Minibinder variants against a Micromonosporaceae cyclase/dehydrase

The target is a cyclase/dehydrase from Micromonosporaceae.

Target sequence: MADSSTQSIIIGASPERVAAVICDFARYPEWTEAVRRTEVIEEYEDGYASQVRFTIDAGVLTDEYVLAYEYAEDLTRVEWHLVAPSKMQRSQRGSYDLVGNPDGTTTVTYTLEVELSVGMLGMFRRKAEKMIMDAALKQLKRRVEDTGAAR

Starting binder sequence: GLTPRERRRKQRRALDMALAAAITLALRGVTPAEARRYRALLRRLERAVRANDDDGVSETAERIDALFD

A model of the two together, with the target as the first chain:
């Protein structure tokens, strides 16, 4: 059985609009509660970010880490991994997979695997990954639907 | 009752879980109210550890774990 966690959500927008939000790293602090600041530190020749630095300031802990990103040609998959261990994370890898539905919505499947700098039991690890993914998917859905519907 | 060695292992496991919880909350994002609740539970856990209050350690660890339900 794979060690990663996977969760899905349906977002009321096209896959292209969802991907645009996922890839607009400069605006993450506007809609993710966890991220205080981002910095795109490297880009591919086409301008998509290849490495992004995230600064987390959650009031309980702070950290800074870099994720390296890879993209499917049609942007139906965006995946990443942690470049080097940080204060809080020994490793991280994840992905978004986007599938357009006939009704114009998108099913977004988030896969995440996180190894914390402190040891934890397998059941707690799955709970932690689930909690992170649930919040991320709900925030993404809210962001996409608010900007697409209202603006 | 727990032996001294068993007590120390239980205390370390609870403190490690509390740190893992803090990291998880930081990665997920936390409101000021949630941060205050977590910090209160952490202080309660530390007090129970200092007092060798085995039931207090168990109870507080359960409450910290419940933040992830």
């Amino acid at each position: 059985m794979a060690d990663s966690s996977t969760q899905s959500i349906i977002i009321g927008a096209s896959p292209e609009r969802v991907a645009a939000v996922i890839c607009d790293f400069a605006r993450y602090p506007e809609w993710t509660e966890a991220v205080r600041r981002t910095e795109v530190i490297e880009e591919y020749e086409d301008g998509y970010a290849s490495q992004v630095r995230f600064t987390i300031d959650a009031g309980v802990l702070t950290d800074e880490y870099v994720l390296a990103y890879e993209y499917a040609e049609d942007l139906t998959r965006v995946e990443w991994h942690l470049v080097a261990p940080s204060k809080m994370q020994r490793s991280q890898r994840g992905s978004y997979d986007l599938v357009g539905n006939p009704d114009g919505t998108t099913t977004v499947t988030y896969t995440l695997e996180v190894e914390l700098s402190v040891g934890m039991l397998g059941m707690f690890r799955r709970k932690a990954e689930k909690m992170i993914m649930d919040a991320a998917l709900k925030q993404l859905k809210r962001r996409v639907e608010d900007t697409g519907a209202a603006r | 009752g727990l032996t001294p060695r068993e007590r120390r292992r239980k205390q370390r496991r609870a403190l490690d879980m509390a740190l893992a919880a803090a990291i998880t909350l930081a990665l997920r994002g936390v409101t000021p109210a949630e941060a205050r609740r977590y910090r209160a539970l952490l202080r309660r856990l530390e007090r129970a550890v200092r007092a060798n209050d085995d039931d207090g350690v168990s109870e507080t660890a359960e409450r910290i774990d419940a933040l992830f339900d």

All structures and outcomes here are computed rather than measured, so each binding effect is a prediction.

Design 1. Ala22Met+Ala26Ile gives a large decline in predicted affinity from the starting binder, which remains the incumbent. Both alanines lie in the binder's first helix, Ala22 against target Leu61 and Ala26 against target Met88. Larger side chains may crowd this surface, but the variant has no reliably modelled position on the target.

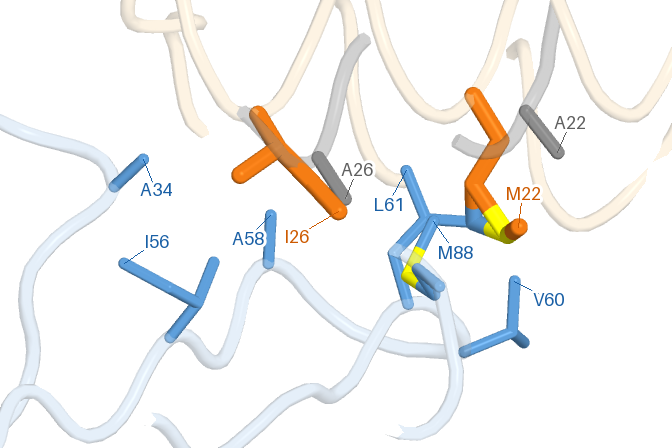
Ala22Met+Ala26Ile is shown near target Val60, Leu61 and Met88, with old side chains gray, new ones orange and target residues blue. Each close-up shows one of several predicted models, with close polar atoms joined by dashes; a bond that most other predictions lack is treated as absent in the text.

Design 2. The Leu27Tyr+Thr31His change seems to hurt predicted binding severely. Binder Leu27, in the first helix, rests against target Met88, Gln89 and Ile132, while loop residue Thr31 only grazes target Glu33. The new contacts are uncertain, though a rigid, hydroxyl-bearing ring may fit poorly where leucine sits.

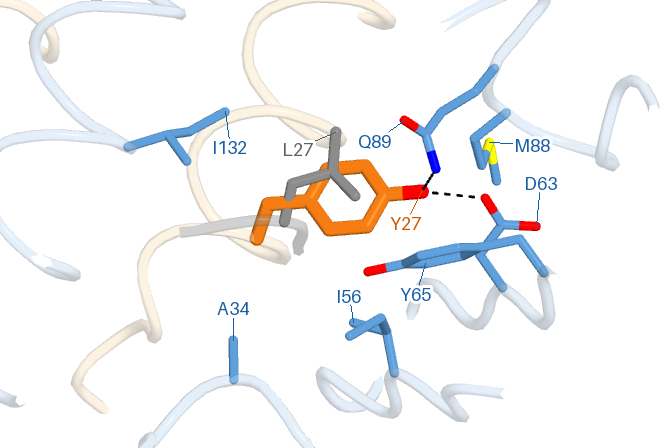
Leu27Tyr is shown with target Met88, Gln89 and Ile132.

Design 3. The modelled interface after Met17Trp+Arg28Tyr is plausibly much less stable. In the incumbent's first helix, Met17 brushes target Phe124 and Arg28 lies against target Met131. With two bulky aromatics in their place, the binder cannot be positioned with confidence, and the contacts do not explain the loss.

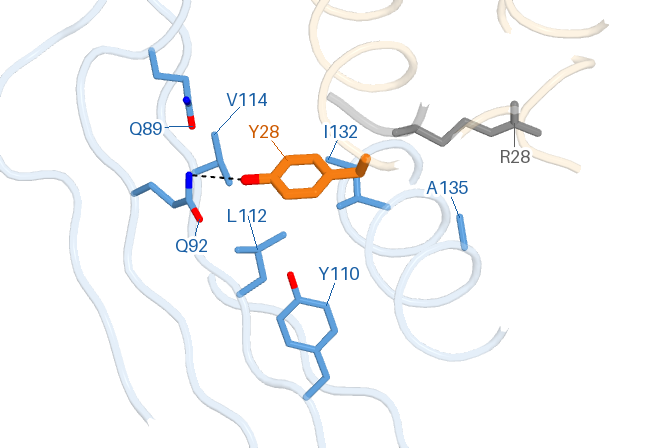
Arg28Tyr is shown with target Val114, Ile132 and Ala135.

Design 4. Ile23Thr+Leu25Phe lowers predicted affinity relative to the incumbent. Binder Ile23 reaches from the first helix to target Leu61, Met88 and Leu116, whereas Leu25 scarcely meets target Met131. The variant's placement is unresolved, but the smaller, more polar threonine probably covers that hydrophobic cluster less well.

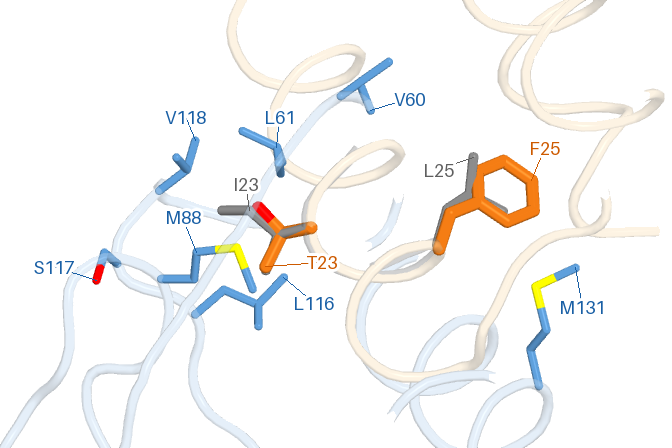
Ile23Thr+Leu25Phe is shown with target Leu61, Met88, Leu116 and Met131.

Design 5. Ala26Glu+Phe68Leu appears to do considerable harm to computed binding. Binder Ala26 contacts target Met88, and Phe68, in the third helix, covers target Phe124 and Met131. No dependable arrangement emerges for the variant. A carboxylate beside nonpolar residues could be costly, although its effect cannot be separated from removal of the ring.

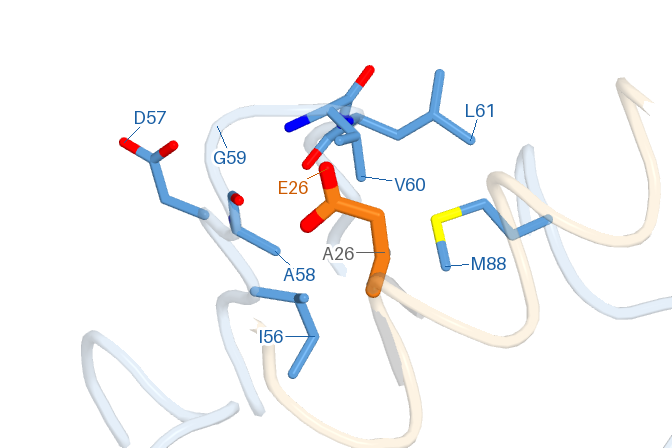
Ala26Glu, laid onto the incumbent's pose, is shown with target Ile56, Leu61 and Met88.

Design 6. After Asp16Ile+Thr31Ile, the interface is expected to be far less stable. Binder Asp16, in the first helix, leans on target Val118, and Thr31 makes only marginal contact with target Glu33. Both replacements add hydrophobic surface, yet no convincing complex results. The old contacts offer no clear reason.

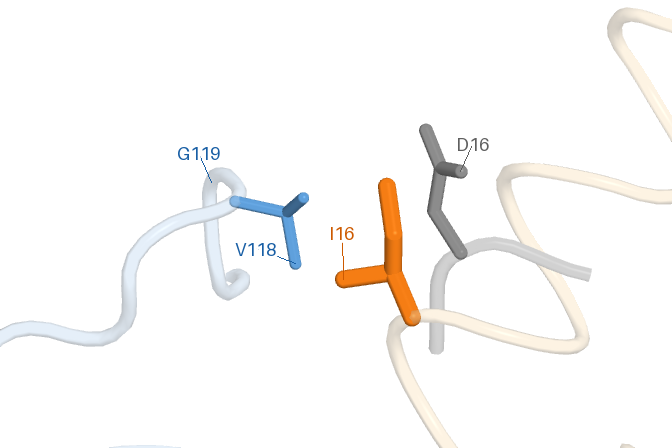
Asp16Ile is shown with target Val118 and Gly119.

Design 7. Ala26Met+Phe68Leu brings a steep decline in predicted affinity. It is unclear what succeeds the contacts of binder Ala26 with target Met88 and of binder Phe68 with target Phe124 and Met131. Branched, charged and flexible replacements for Ala26 all accompany large losses, suggesting limited room, though each comes with a second replacement.

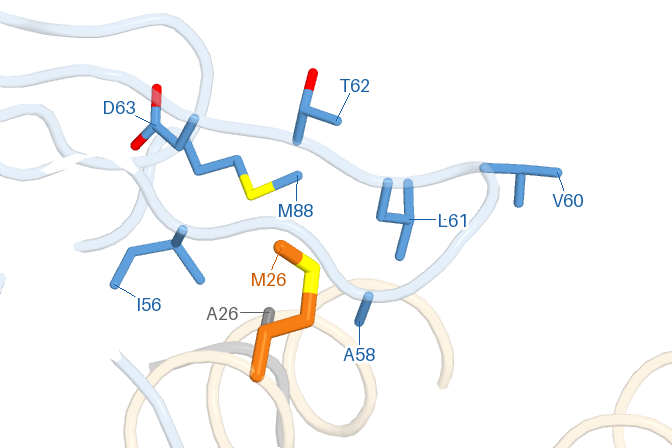
Ala26Met is shown with target Ile56, Leu61 and Met88.

Design 8. The Asp16Ile+Arg28Leu change seems to weaken modelled binding greatly. The incumbent's Asp16 and Arg28 touch target Val118 and Met131, respectively. Aliphatic side chains might look better matched to those partners, but the variant finds no trustworthy placement, and the cause remains open.

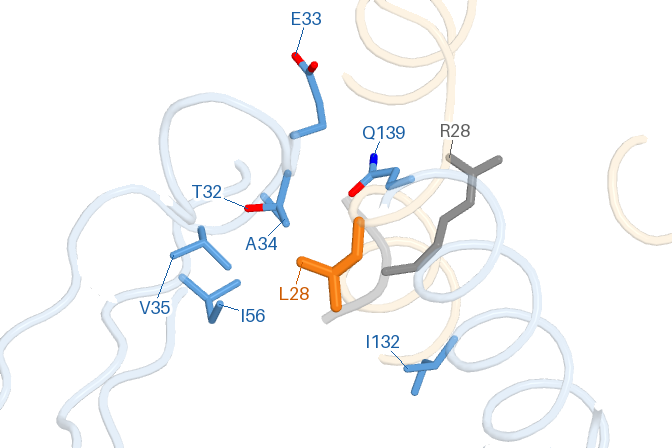
Arg28Leu is shown with target Ala34, Ile56 and Ile132.

Design 9. The computed interface after Gly29Tyr+Leu67Phe is plausibly less stable. Binder Gly29, in the loop after the first helix, skims target Glu33 and Ala34, while third-helix Leu67 hardly reaches target Met131. The new contacts are undetermined. The loop may need the backbone freedom that glycine provides.

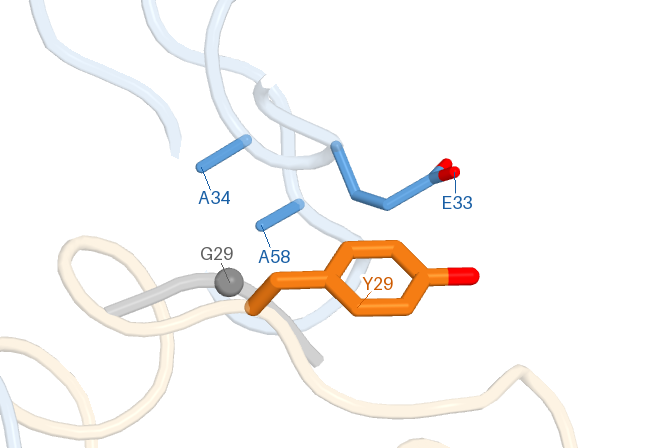
Gly29Tyr is shown with target Glu33, Ala34 and Ala58.

Design 10. With Leu19Met+Leu27Phe, predicted affinity falls below the incumbent's. In the binder's first helix, Leu19 meets target Val118 and Leu27 meets target Met88, Gln89 and Ile132. The variant's binding geometry is uncertain. Phenylalanine lacks tyrosine's hydroxyl, so any difficulty shared with design 2 may lie in the ring's shape.

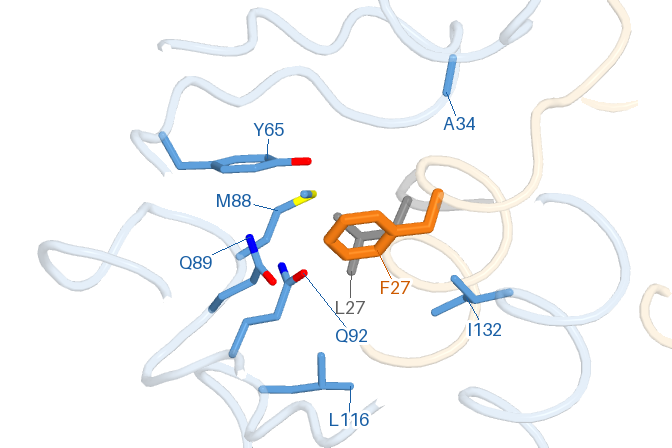
Leu27Phe is shown with target Met88, Gln89 and Ile132.

Design 11. Ile23Pro+Leu27Tyr is predicted to hurt binding badly. Binder Ile23 and Leu27 together engage target Leu61, Met88, Gln89, Leu116 and Ile132, and no credible complex is obtained once they are replaced. Proline, which cannot donate a backbone hydrogen bond, probably distorts the first helix. The starting binder remains the incumbent.

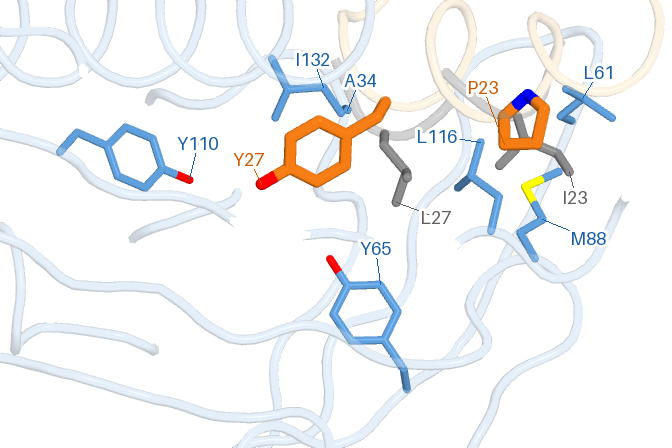
Ile23Pro+Leu27Tyr is shown with target Leu61, Met88, Leu116 and Ile132.

Design 12. The modelled interface after Met17His+Ile23Phe is plausibly much more stable, and this design becomes the incumbent. Binder Phe23 keeps isoleucine's contacts with target Leu61, Met88 and Leu116 and also reaches Gln89, Val114 and Ile132. Binder His17 settles against target Phe124, which methionine only brushes. Nearby, binder Ala22 gains target Val60, binder Ala26 and Leu27 trade target Met88 for Leu61 and Ile56, respectively, and binder Thr24 loses target Ile132. Fuller occupation of a largely hydrophobic pocket by the phenyl ring is a reasonable explanation, but neither replacement is tested alone.

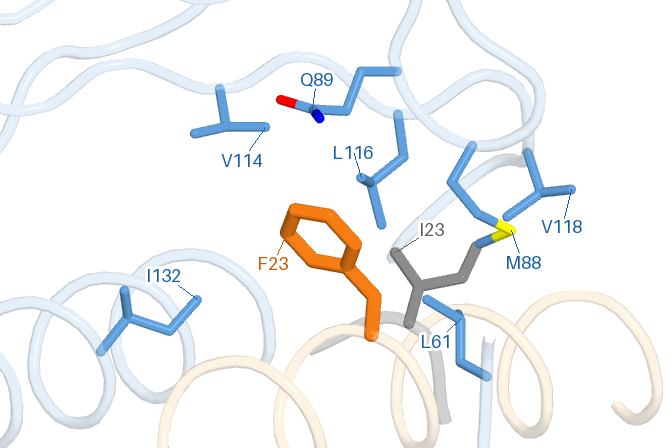
Ile23Phe is shown with target Leu61, Met88, Gln89, Val114, Leu116 and Ile132.

Design 13. Phe23Tyr+Phe68Tyr gives a large drop in predicted affinity from the new incumbent. Binder Tyr23 hydrogen-bonds to target Asp63 and Gln89 but gives up Val114 and Ile132. Binder Tyr68 retains target Phe124 and Met131 and adds Lys127 and Ala128. Binder Leu19 shifts from target Val118 to Met88, and binder Asp69 gains a salt bridge to target Lys127. The added polar interactions may fail to repay the cost of burying hydroxyls and losing nonpolar contact in the pocket.

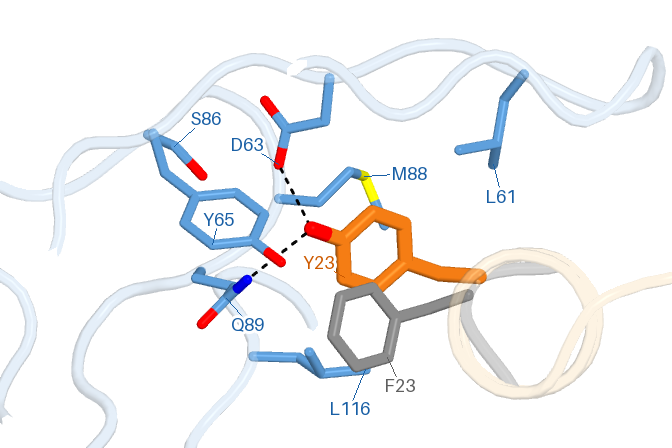
Phe23Tyr is shown with target Leu61, Asp63, Met88 and Gln89.

Design 14. The Ala20Ile+Ala21Val change seems to hurt computed binding. In the binder's first helix, Ala20 sits against target Met120 and Phe124; isoleucine keeps Met120 and reaches Leu116 and Val118, but leaves Phe124. Binder Ala21 grazes that same ring, whereas Val21 has no persistent target contact. Although binder Thr24, Val30 and Phe68 gain target Met131, Val60 and Lys127, respectively, the extra bulk may disturb how the helix seats against target Phe124.

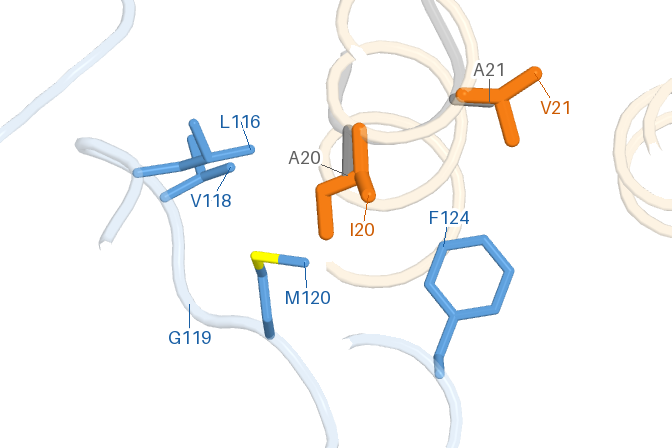
Ala20Ile+Ala21Val is shown with target Leu116, Val118, Met120 and Phe124.

Design 15. After Leu27Met+Leu42Lys, the interface is expected to be more stable, and both replacements pass into the incumbent. Binder Met27 touches target Ile56 and Ile132, as leucine does, and neither leucine nor lysine at position 42, in the binder's second helix, consistently reaches the target. The contacts therefore do not explain the gain. Methionine may adapt better to the site, or lysine may suit the binder's own surface.

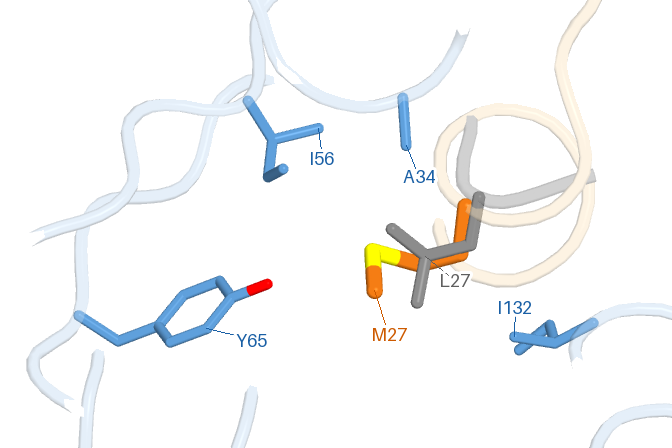
Leu27Met is shown with target Ile56, Tyr65 and Ile132.

Design 16. Ala21Val+Phe68Leu improves predicted affinity over the incumbent, and both replacements are kept. Binder Val21 turns alanine's glancing contact with target Phe124 into close packing, while Leu68 preserves phenylalanine's contacts with target Phe124 and Met131. Binder Asp69 gains a salt bridge to target Lys127, and binder Ala20 loses target Met120. Each replacement also occurs in poorer variants (designs 5, 7 and 14), so those losses may reflect the accompanying replacements or the different backgrounds.

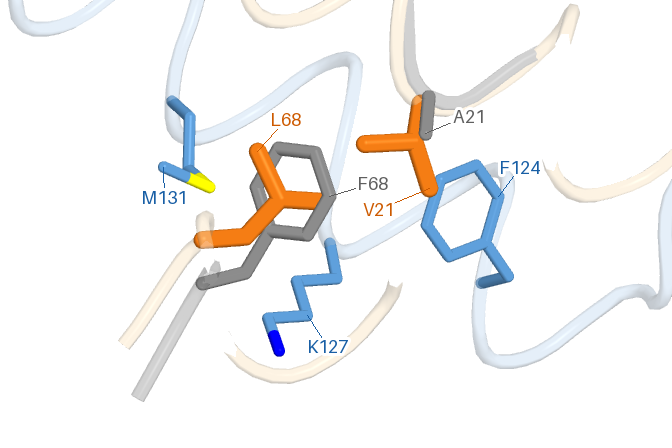
Ala21Val+Phe68Leu is shown with target Phe124, Lys127 and Met131.

The best design overall is design 16, which carries Met17His+Ala21Val+Ile23Phe+Leu27Met+Leu42Lys+Phe68Leu. It is predicted to bind far better than the starting binder, and its interface is modelled with confidence.

Final binder sequence: GLTPRERRRKQRRALDHALAVAFTLAMRGVTPAEARRYRALKRRLERAVRANDDDGVSETAERIDALLD

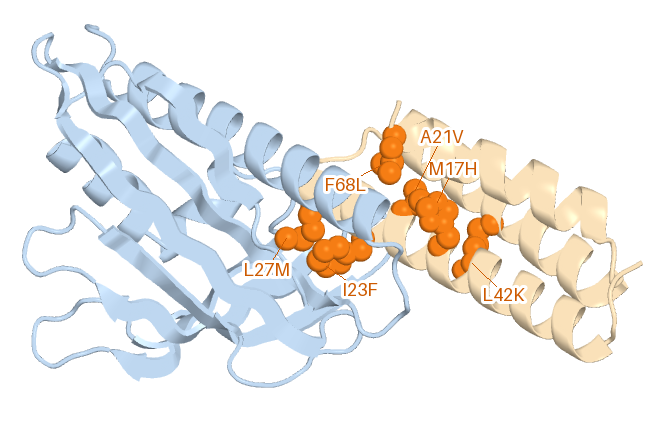
The whole final complex is shown with the target pale blue, the binder pale orange and side chains that differ from the start as orange spheres.

The predictions favor a mostly nonpolar interface carried by the binder's first helix, although paired replacements make each positional preference an inference. At its center, binder position 23 does best with phenylalanine, set among target Leu61, Met88, Gln89, Val114, Leu116 and Ile132. Binder position 27 suits a flexible, nonaromatic chain such as methionine against target Ile56 and Ile132. Alanine is favored at binder positions 22 and 26, beside target Leu61.

Around target Phe124, the favored binder residues are His17, a small Ala20, Val21 and Leu68, the last also meeting target Met131. Binder Asp16 and Leu19 flank target Val118, and binder Thr24 lies against target Ala128 and Met131. Polar support comes from binder Arg39, which hydrogen-bonds to the backbone of target Gly59, and from binder Asp69, which pairs with target Lys127.

In the binder, the predictions argue against threonine, proline or tyrosine at position 23, aromatic rings at 27, and larger side chains at 20, 22 or 26. They also give no support to exchanging Asp16, Arg28 or Gly29 for hydrophobic or aromatic residues.